The target is the Rieske iron-sulfur subunit of the cytochrome bc1 complex: MNARRRTVLAAGAAGAAALATGCGSSDGDGGGDATGTPPTSDGASPGAAGGVELARTADIPVGGGTVFKERKVVVTQPEEGEFKAFSAVCTHASCLVSTVSDGTINCPCHGSRYGITDAAVEAGPATRPLPAEQISVSGGAIRLT

The starting binder is an antibody Fv: VH: QVQLQESGPGLVKPSETLSLTCTVSGFSLGNKDWHWVRQAPGKGLEWLGVIMGNEDTTYNTPFTSRLTISVDTSKNQFSLKLSSVTAADTAVYYCARTKGLAFLHWGQGTLVTVSS VL: EIVLTQSPDFQSVTPKEKVTITCRASQSVGKSLHWYQQKPDQSPKLLIKHASTLQSGIPSRFSGSGSGTDFTLTINSLEAEDAATYYCQQSQMNPYTFGQGTKLEIK

In silico complex, binder last:
């Protein structure tokens, strides 16, 4: 993973179909089998244009999302094949968000909640949305760029 | 159709632990927020706390030292334990689920009386 | 904690009249304010969510308005079945809080 930038980009939808991914605003491909192969032994190299794999598309519930605390990123799938990513750092007091449920990304410290589509604040005390993170989706993999 | 049903003892002695279970039908517990709300006789509604899909909990401040909310996914249930009860804890207890942060689904409520 | 203060505490109302109940928040809740009806020996029932959105299945004589700190529930042409206690509730921040309630009686 390269250093994250606060780049506001619309994440595109990527389908489960290995090749027909990249719906919407994302230019990545989704697909199911980025592993298994060759060699790139463990860990992808950080840095590079492709970035490091953050998740598999299968790890992200439709209508929900998954928090990746180590990377401080939450990835959502508002509609099937549509993937979005946001900073997991709560804009109120810098706690990490911890869950995604019933259409919101939830911070446990003071109860702030953010919508899964655009990370807009749906319940305070936060007053600003979570910043978007750039991702690409290809081959069933979601990469932070 | 979602149904929530509270169960547990209706009478609890002071200083003991109040224990209630909410049985959920029509939904699985995952990826949803499950709440306890109570209403003292003749009084308004008081939010007690919530358990979320990863089992994180958030409690209303006066209850943080006495309240435990937990889930049993094998039974599709979530539970409330309130320790060291007094007469001030006498209330109708509701389990509830929010959607869009509004309380859409409620159990029927169960009266718990704290009396020596 | 955000305190919600309803007005009036109690109102006796003739059927077919327009009824207005207010809820005032001690600090802004934006539009994160919801209204419930509770009849005797029943659990609360969601009427209005997000200040003004009528919940599915609720009669159109119920409406809500307001934002920030001042909110109104309106019942146009009250019916006998509307005798109940009404509560506002905020979800702007933890702890979620409810107003003290407004009891409506008919006649």
């Amino acid at each position: 993973m390269n250093a994250r930038r606060r780049t506001v980009l619309a994440a595109g939808a990527a389908g489960a179909a290995a090749l027909a991914t990249g719906c919407g605003s994302s230019d990545g491909d989704g697909g199911g089998d980025a592993t298994g192969t060759p060699p790139t032994s463990d860990g992808a190299s950080p840095g590079a244009a492709g970035g490091v794999e953050l998740a598999r598309t299968a790890d992200i519930p439709v209508g929900g999302g998954t928090v990746f605390k180590e990377r401080k990123v939450v990835v959502t799938q508002p509609e099937e094949g549509e993937f979005k990513a946001f900073s997991a750092v709560c804009t109120h007091a810098s706690c990490l968000v911890s869950t995604v449920s019933d259409g919101t990304i939830n911070c446990p410290c003071h109860g702030s909640r953010y919508g899964i589509t655009d990370a807009a604040v749906e319940a305070g005390p936060a007053t600003r949305p979570l910043p978007a993170e750039q991702i690409s989706v290809s081959g069933g993999a979601i990469r932070l760029t | 159709q979602v149904q929530l049903q509270e169960s547990g003892p209706g009478l609890v002695k002071p200083s003991e632990t109040l224990s209630l279970t909410c049985t959920v039908s029509g939904f699985s517990l995952g990826n949803k927020d499950w709440h306890w709300v109570r209403q003292a006789p003749g009084k308004g509604l008081e939010w007690l706390g919530v358990i979320m899909g990863n089992e994180d909990t958030t409690y209303n401040t006066p209850f943080t030292s006495r309240l435990t909310i937990s889930v049993d996914t094998s039974k599709n249930q979530f539970s409330l334990k309130l320790s060291s009860v007094t007469a001030a804890d006498t209330a109708v207890y509701y389990c509830a689920r929010t959607k869009g942060l509004a309380f859409l689904h409620w159990g029927q409520g169960t009266l718990v009386t704290v009396s020596s | 904690e955000i305190v919600l203060t309803q007005s009036p505490d109690f109102q006796s109302v003739t059927p077919k009249e327009k009824v207005t109940i207010t809820c005032r928040a001690s600090q802004s809740v934006g539009k994160s304010l919801h209204w419930y009806q509770q009849k005797p020996d029943q659990s609360p029932k969601l009427l209005i969510k997000h200040a003004s959105t009528l919940q599915s299945g609720i009669p159109s004589r119920f409406s809500g308005s307001g934002s920030g700190t001042d909110f109104t529930l309106t019942i146009n042409s009250l019916e006998a079945e509307d005798a109940a206690t009404y509560y506002c509730q905020q979800s702007q921040m933890n702890p979620y809080t409810f107003g003290q309630g407004t009891k409506l009686e008919i006649k």

Numbering is sequential along each chain rather than by antibody convention. Binder residues are marked heavy or light, and unmarked residues are the target's. All structures and outcomes are computed, and none has been measured.

The site comprises strand residues S98 to S101, N106, G111, R113, E122 and A123, and loop residues D102, P108 to H110, G124 and P125. Initially, heavy D33 and heavy R97 form salt bridges with R113 and D102, respectively, while heavy D56 hydrogen-bonds to S98 and CDR-L3 meets G124 and P125.

## Trial 1: heavy M52A

With heavy M52A, predicted binding is diminished. The CDR-H2 methionine only grazes T99, N106 and R113, yet the alanine variant cannot be placed reliably on the target. The longer side chain may fill space between these residues, and it is retained.

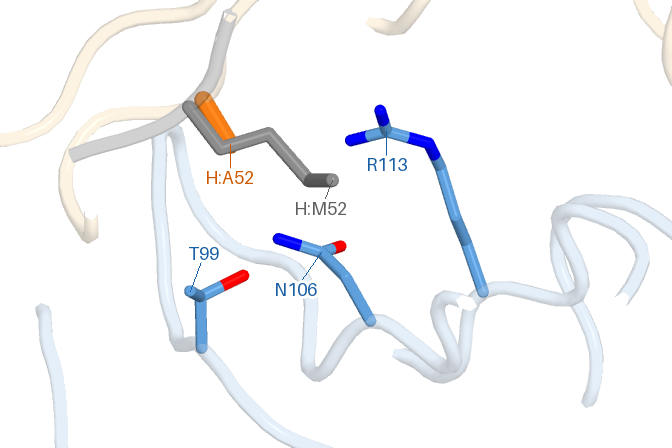
Heavy M52A is overlaid on the earlier pose, with the old side chain gray, the new one orange and target residues T99, N106 and R113 blue. Here and below, any dashes link polar atoms that lie close in one sampled model; a bond that most other predictions lack is treated as absent in the text.

## Trial 2: heavy N54L

Heavy N54L sends predicted affinity sharply up, and the variant becomes the running best. The CDR-H2 asparagine rests against T99, whereas leucine makes no lasting contact, so the benefit appears indirect. The binder shifts, bringing heavy M52 against N106 and R113 and heavy E55 against T99, while heavy R97 loses its salt bridge to D102.

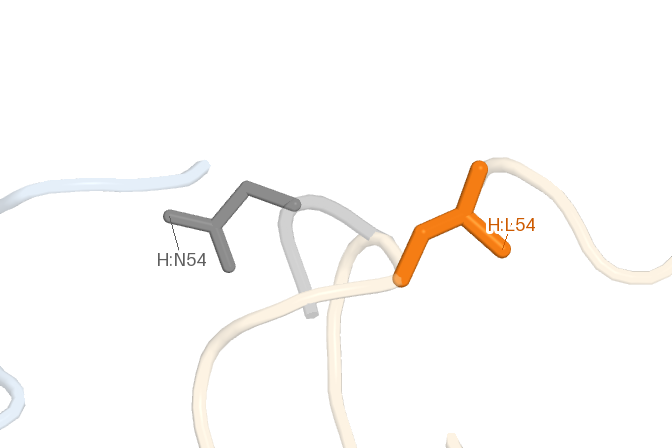
Heavy N54L is shown with the old binder overlaid on the new pose.

## Trial 3: heavy G53E and light Y96F

Calculations indicate that heavy G53E with light Y96F disfavors complex formation. In CDR-H2, glutamate presses on T99, which glycine merely brushes. In CDR-L3, phenylalanine lacks the tyrosine hydroxyl and loses the hydrogen bond to R113. The pose moves, parting heavy M52 from R113. Either substitution could be responsible, and neither is kept.

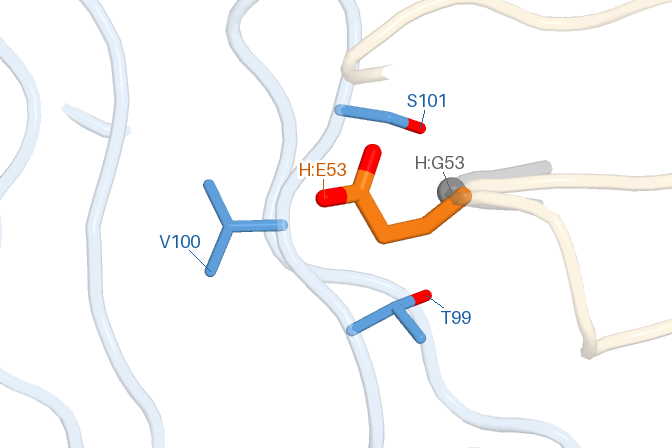
Heavy G53E is shown with T99, V100 and S101.

## Trial 4: light S32N and light Y96W

Following light S32N and light Y96W, predicted affinity increases over the running best, and both are carried forward. The CDR-L1 asparagine hydrogen-bonds to the E122 backbone, where the shorter serine has no stable contact. Tryptophan gives up the tyrosine's hydrogen bond and only skims R113, which also loses its packing with heavy M52 as the pose shifts. The new bond may outweigh these losses, although neither substitution is tested alone.

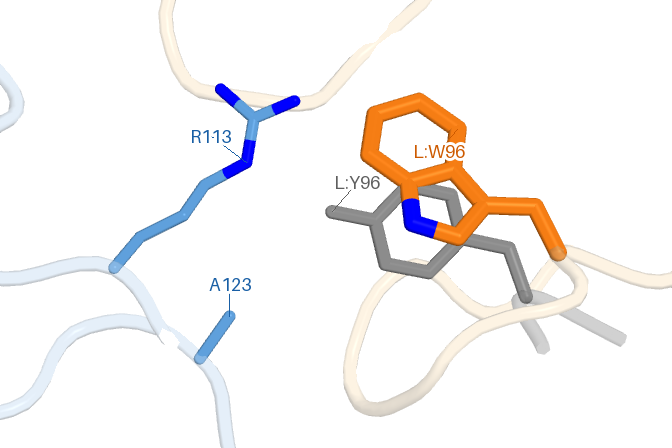
Light Y96W is shown with R113 and A123.

## Trial 5: heavy G53T

The heavy G53T variant is predicted to bind far less tightly than the running best. Threonine packs against T99 and the binder moves. Although CDR-L3 gains contacts with H110, A123 and G124, hydrogen bonds from heavy N31 to D102 and heavy D56 to T99 disappear. Glycine, which stays, probably lets CDR-H2 settle in a way that a side chain obstructs.

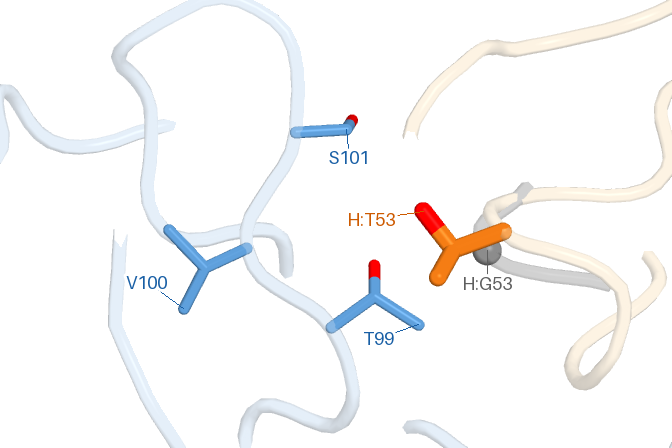
Heavy G53T is shown in the new pose with T99, V100 and S101.

## Trial 6: heavy E55R and heavy T58L

With heavy E55R and heavy T58L, modelled binding is enhanced, and both CDR-H2 substitutions enter the running best. Arginine preserves the glutamate's packing against T99 and adds hydrogen bonds to the side chain and backbone of S98. Leucine lightly touches P108, C109 and G111, where threonine has no consistent partner. Heavy D56 also gains P108 packing and a hydrogen bond to the T99 backbone, suggesting that the pair seats the loop more snugly.

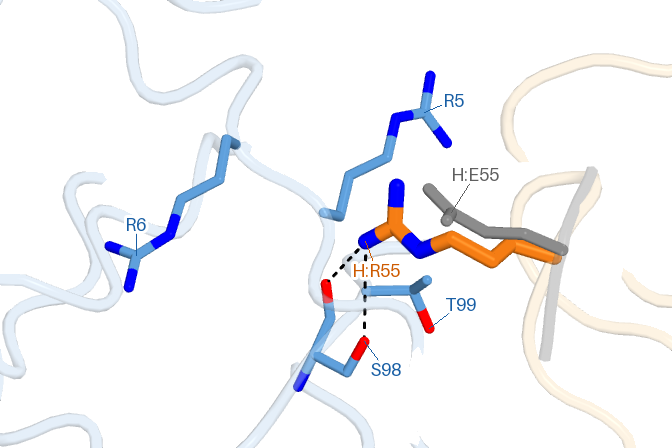
Heavy E55R is shown with R5, R6, S98 and T99.

## Trial 7: heavy D56N and heavy L58R

Heavy D56N with heavy L58R sends predicted affinity sharply down, and both are discarded. Asparagine stays against P108 but loses the aspartate's hydrogen bonds to S98 and T99, and heavy R55 loses a bond to S98. Replacing leucine with arginine adds H110 packing and a bond to the C109 backbone, while heavy R97 regains D102. These gains apparently cannot replace a network organized around the carboxylate.

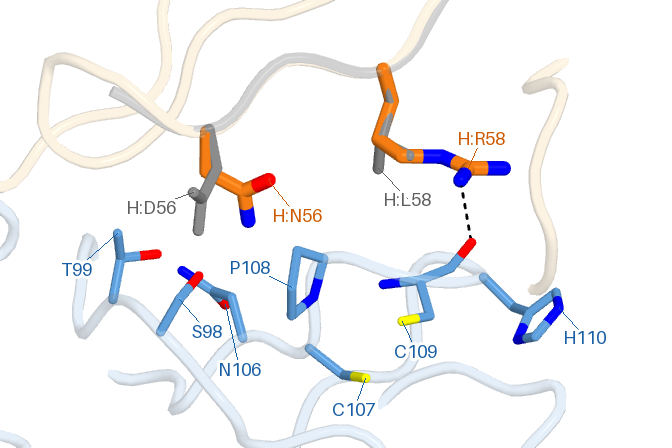
Heavy D56N and heavy L58R are shown in the new pose with S98, T99 and N106 to H110.

## Trial 8: heavy L101D and light Q92S

Calculations indicate that heavy L101D with light Q92S strongly disfavors complex formation, so the running best stands. In CDR-H3, leucine lies against R113, whereas aspartate meets A123 and forms no salt bridge with the arginine. In CDR-L3, serine loses the glutamine's backbone hydrogen bond to G124. The shifted pose gains contacts with D102 but breaks the bonds from heavy D56 to T99, leaving several possible causes.

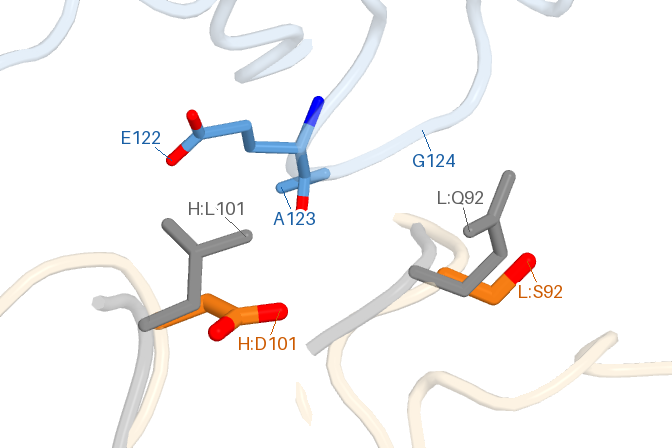
Heavy L101D and light Q92S are shown in the new pose with E122, A123 and G124.

## Trial 9: heavy N31R and heavy D56G

Following heavy N31R and heavy D56G, predicted affinity decreases greatly, and neither is adopted. In the running best, heavy N31 in CDR-H1 bonds backbone to backbone with D102, and heavy D56 engages S98, T99 and P108. The variant has no reliable pose to compare, but glycine cannot supply the aspartate's side-chain bonds, which plausibly contributes.

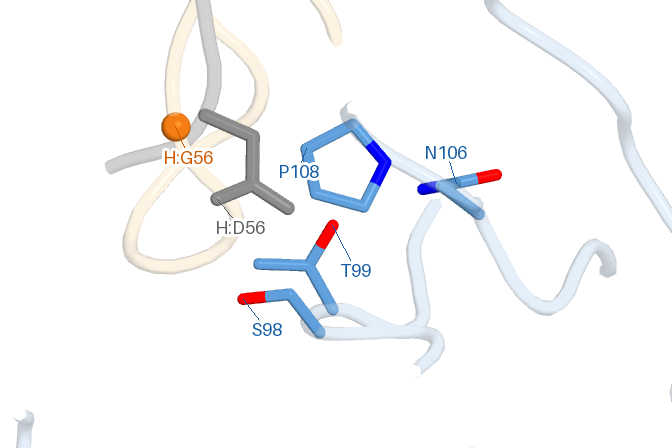
Heavy D56G is overlaid on the earlier pose with S98, T99, N106 and P108.

## Trial 10: heavy D56V and light Q92H

The variant with heavy D56V and light Q92H is expected to bind less tightly than the running best and is set aside. Valine keeps the packing against T99 and P108 but has no polar group to accept hydrogen bonds. Heavy R55 also loses a bond to S98 as the pose moves. Histidine preserves the G124 backbone bond and adds A123 packing, making valine the likelier cause.

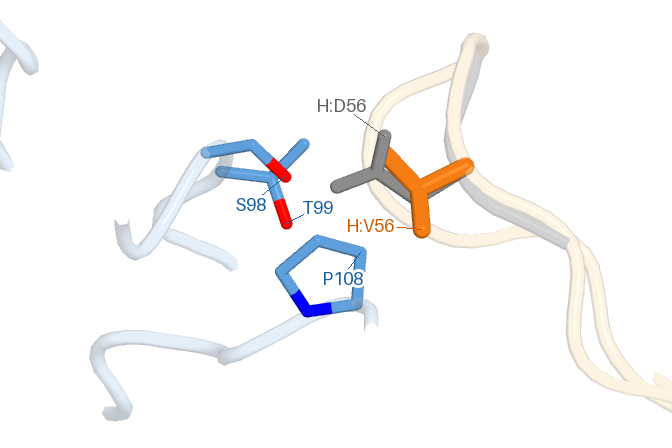
Heavy D56V is shown in the new pose with S98, T99 and P108.

## Trial 11: heavy G53S and heavy L58T

With heavy G53S and heavy L58T, predicted binding is greatly diminished, and the running best is unchanged. Serine packs against T99 and bonds to the V100 backbone, while threonine forfeits the leucine's faint contacts. Hydrogen bonds from heavy R55 to S98 and heavy D56 to T99 are lost. The resemblance to trial 5 suggests that even a small side chain in place of glycine disturbs its neighbors.

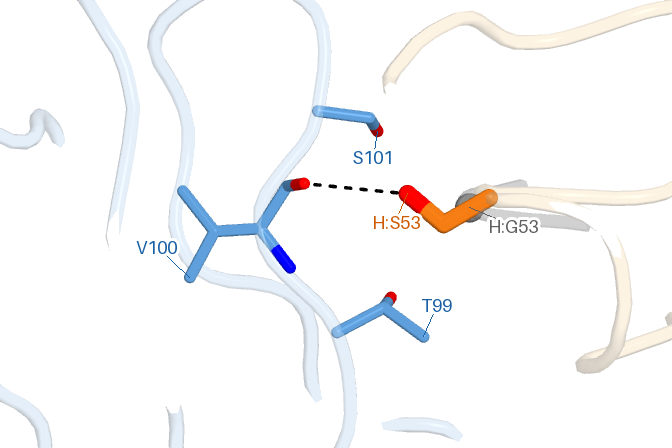
Heavy G53S is shown with T99, V100 and S101.

## Trial 12: heavy M52A and light W96F

Heavy M52A with light W96F brings computed affinity down, and neither is kept. Alanine scarcely reaches N106, against which methionine packs, and phenylalanine loses the tryptophan's glancing contact with R113. Light N94 gains a bond to the G111 backbone, but heavy D56 leaves P108 and light N32 loses its E122 bond. The result agrees with trial 1, although both smaller side chains may contribute.

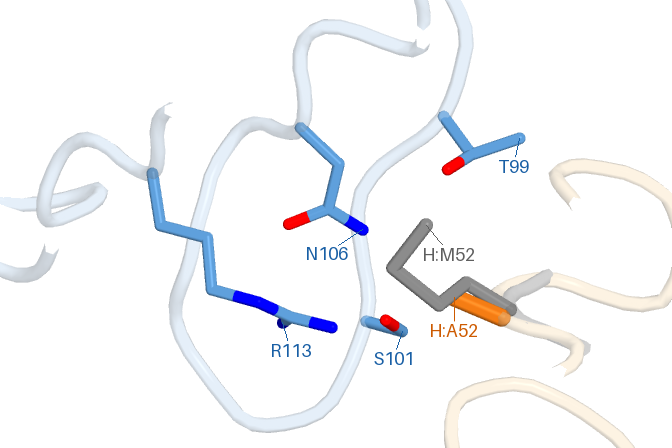
Heavy M52A is shown with T99, S101, N106 and R113.

## Trial 13: heavy G100A and heavy L101Y

Calculations indicate that heavy G100A with heavy L101Y strongly disfavors complex formation, so CDR-H3 stays unchanged. Alanine keeps the glycine's backbone hydrogen bond to D102. Tyrosine packs against R113 as leucine does, reaches T104 and E122, and hydrogen-bonds to the latter. Heavy L58 also settles against G111. These contacts do not explain the decline.

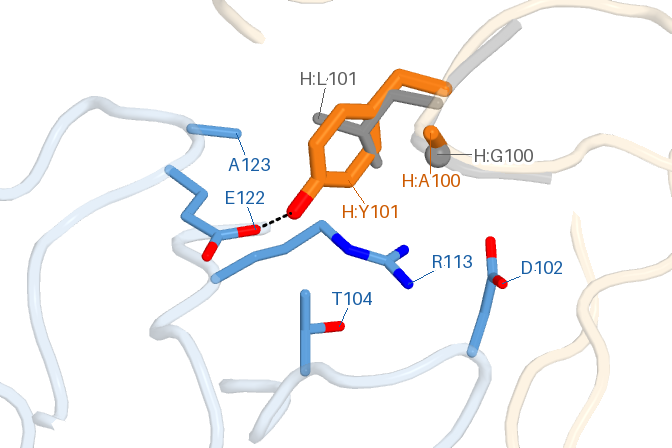
Heavy G100A and heavy L101Y are shown with D102, T104, R113, E122 and A123.

## Trial 14: heavy D33E

Following heavy D33E, predicted affinity decreases, and aspartate is retained. Both CDR-H1 acids hydrogen-bond to S101 and form a salt bridge with R113, close to the like charge of D102. The extra methylene seems to preserve these contacts by displacing the binder, as the pose shifts and heavy D56 loses its bond to the T99 backbone.

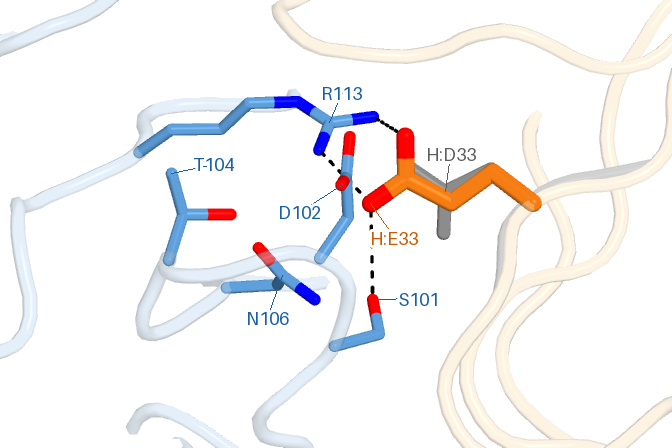
Heavy D33E is shown in the new pose with S101, D102, T104, N106 and R113.

## Trial 15: heavy R55K and heavy R97T

The variant with heavy R55K and heavy R97T is predicted to bind about as tightly as the running best, which it does not replace. Lysine keeps the T99 packing but loses the S98 bonds and approaches the positively charged K69. Threonine removes a marginal CDR-H3 contact with D102, and heavy D56 loses its T99 backbone bond. A new salt bridge from heavy K32 to D102 may compensate.

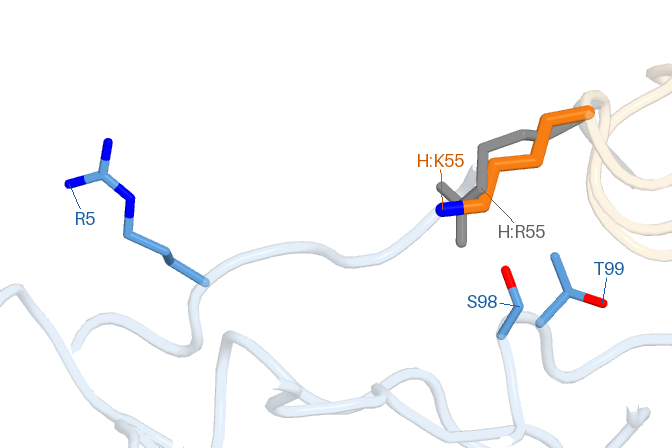
Heavy R55K is shown with R5, S98 and T99.

## Trial 16: heavy D33L and light N94Y

With heavy D33L and light N94Y, modelled binding is greatly diminished, and both are rejected. Leucine cannot reproduce the aspartate's polar contacts with S101 and R113, while tyrosine adds bulk where the CDR-L3 asparagine just brushes H110 and G111. Losing the acid is a plausible cause, but no dependable pose emerges to support this.

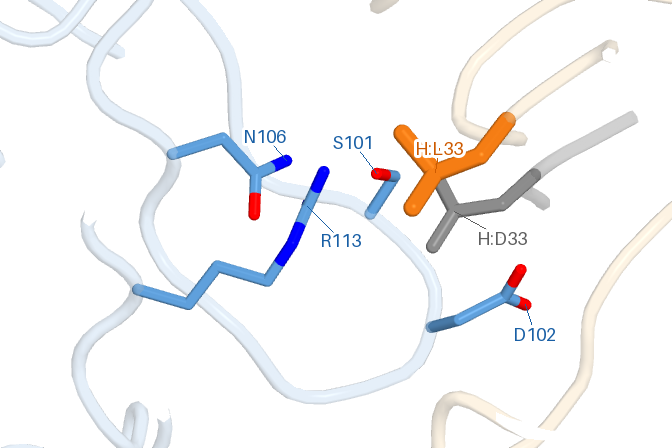
Heavy D33L is shown with S101, D102, N106 and R113.

## The highest-ranked design

The best design overall is that of trial 6, carrying heavy N54L, heavy E55R, heavy T58L, light S32N and light Y96W. It ranks far above the start and has a confidently predicted interface: VH: QVQLQESGPGLVKPSETLSLTCTVSGFSLGNKDWHWVRQAPGKGLEWLGVIMGLRDTLYNTPFTSRLTISVDTSKNQFSLKLSSVTAADTAVYYCARTKGLAFLHWGQGTLVTVSS VL: EIVLTQSPDFQSVTPKEKVTITCRASQSVGKNLHWYQQKPDQSPKLLIKHASTLQSGIPSRFSGSGSGTDFTLTINSLEAEDAATYYCQQSQMNPWTFGQGTKLEIK

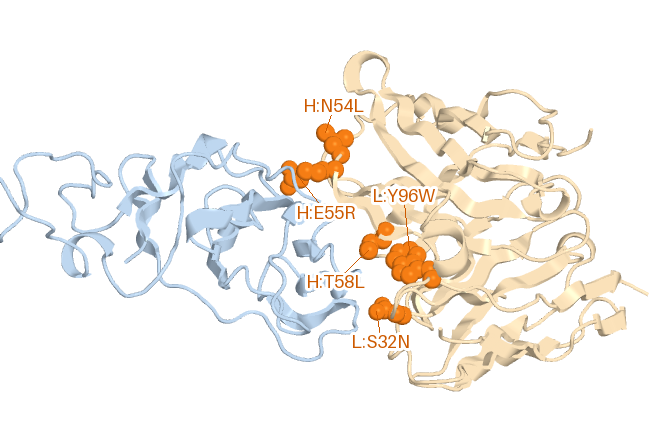
The final complex is shown with the target pale blue, the binder pale orange and side chains that differ from the start as orange spheres.

The predictions favor an interface anchored by short acidic side chains, with heavy D33 facing S101 and R113, and heavy D56 facing S98 and T99. Around them, they favor glycine at heavy 53, methionine at heavy 52 against N106, and leucine at heavy 101 against R113. Leucine at heavy 54 appears to help indirectly. A long basic side chain at heavy 55, leucine at heavy 58, asparagine at light 32 and tryptophan at light 96 are supported only in combinations. Backbone hydrogen bonds from heavy N31 and heavy G100 to D102, and from light Q92 to G124, complete the interface, along with light M93 packing against G124 and P125.

The predictions argue against lengthening or removing the acid at heavy 33, neutralizing heavy 56, adding a side chain at heavy 53 or truncating heavy 52. Variants with aspartate or tyrosine at heavy 101 also fare poorly. Extra contacts are no assurance of better predicted binding, particularly when they cost the hydrogen bonds between CDR-H2 and the target strand at S98 and T99.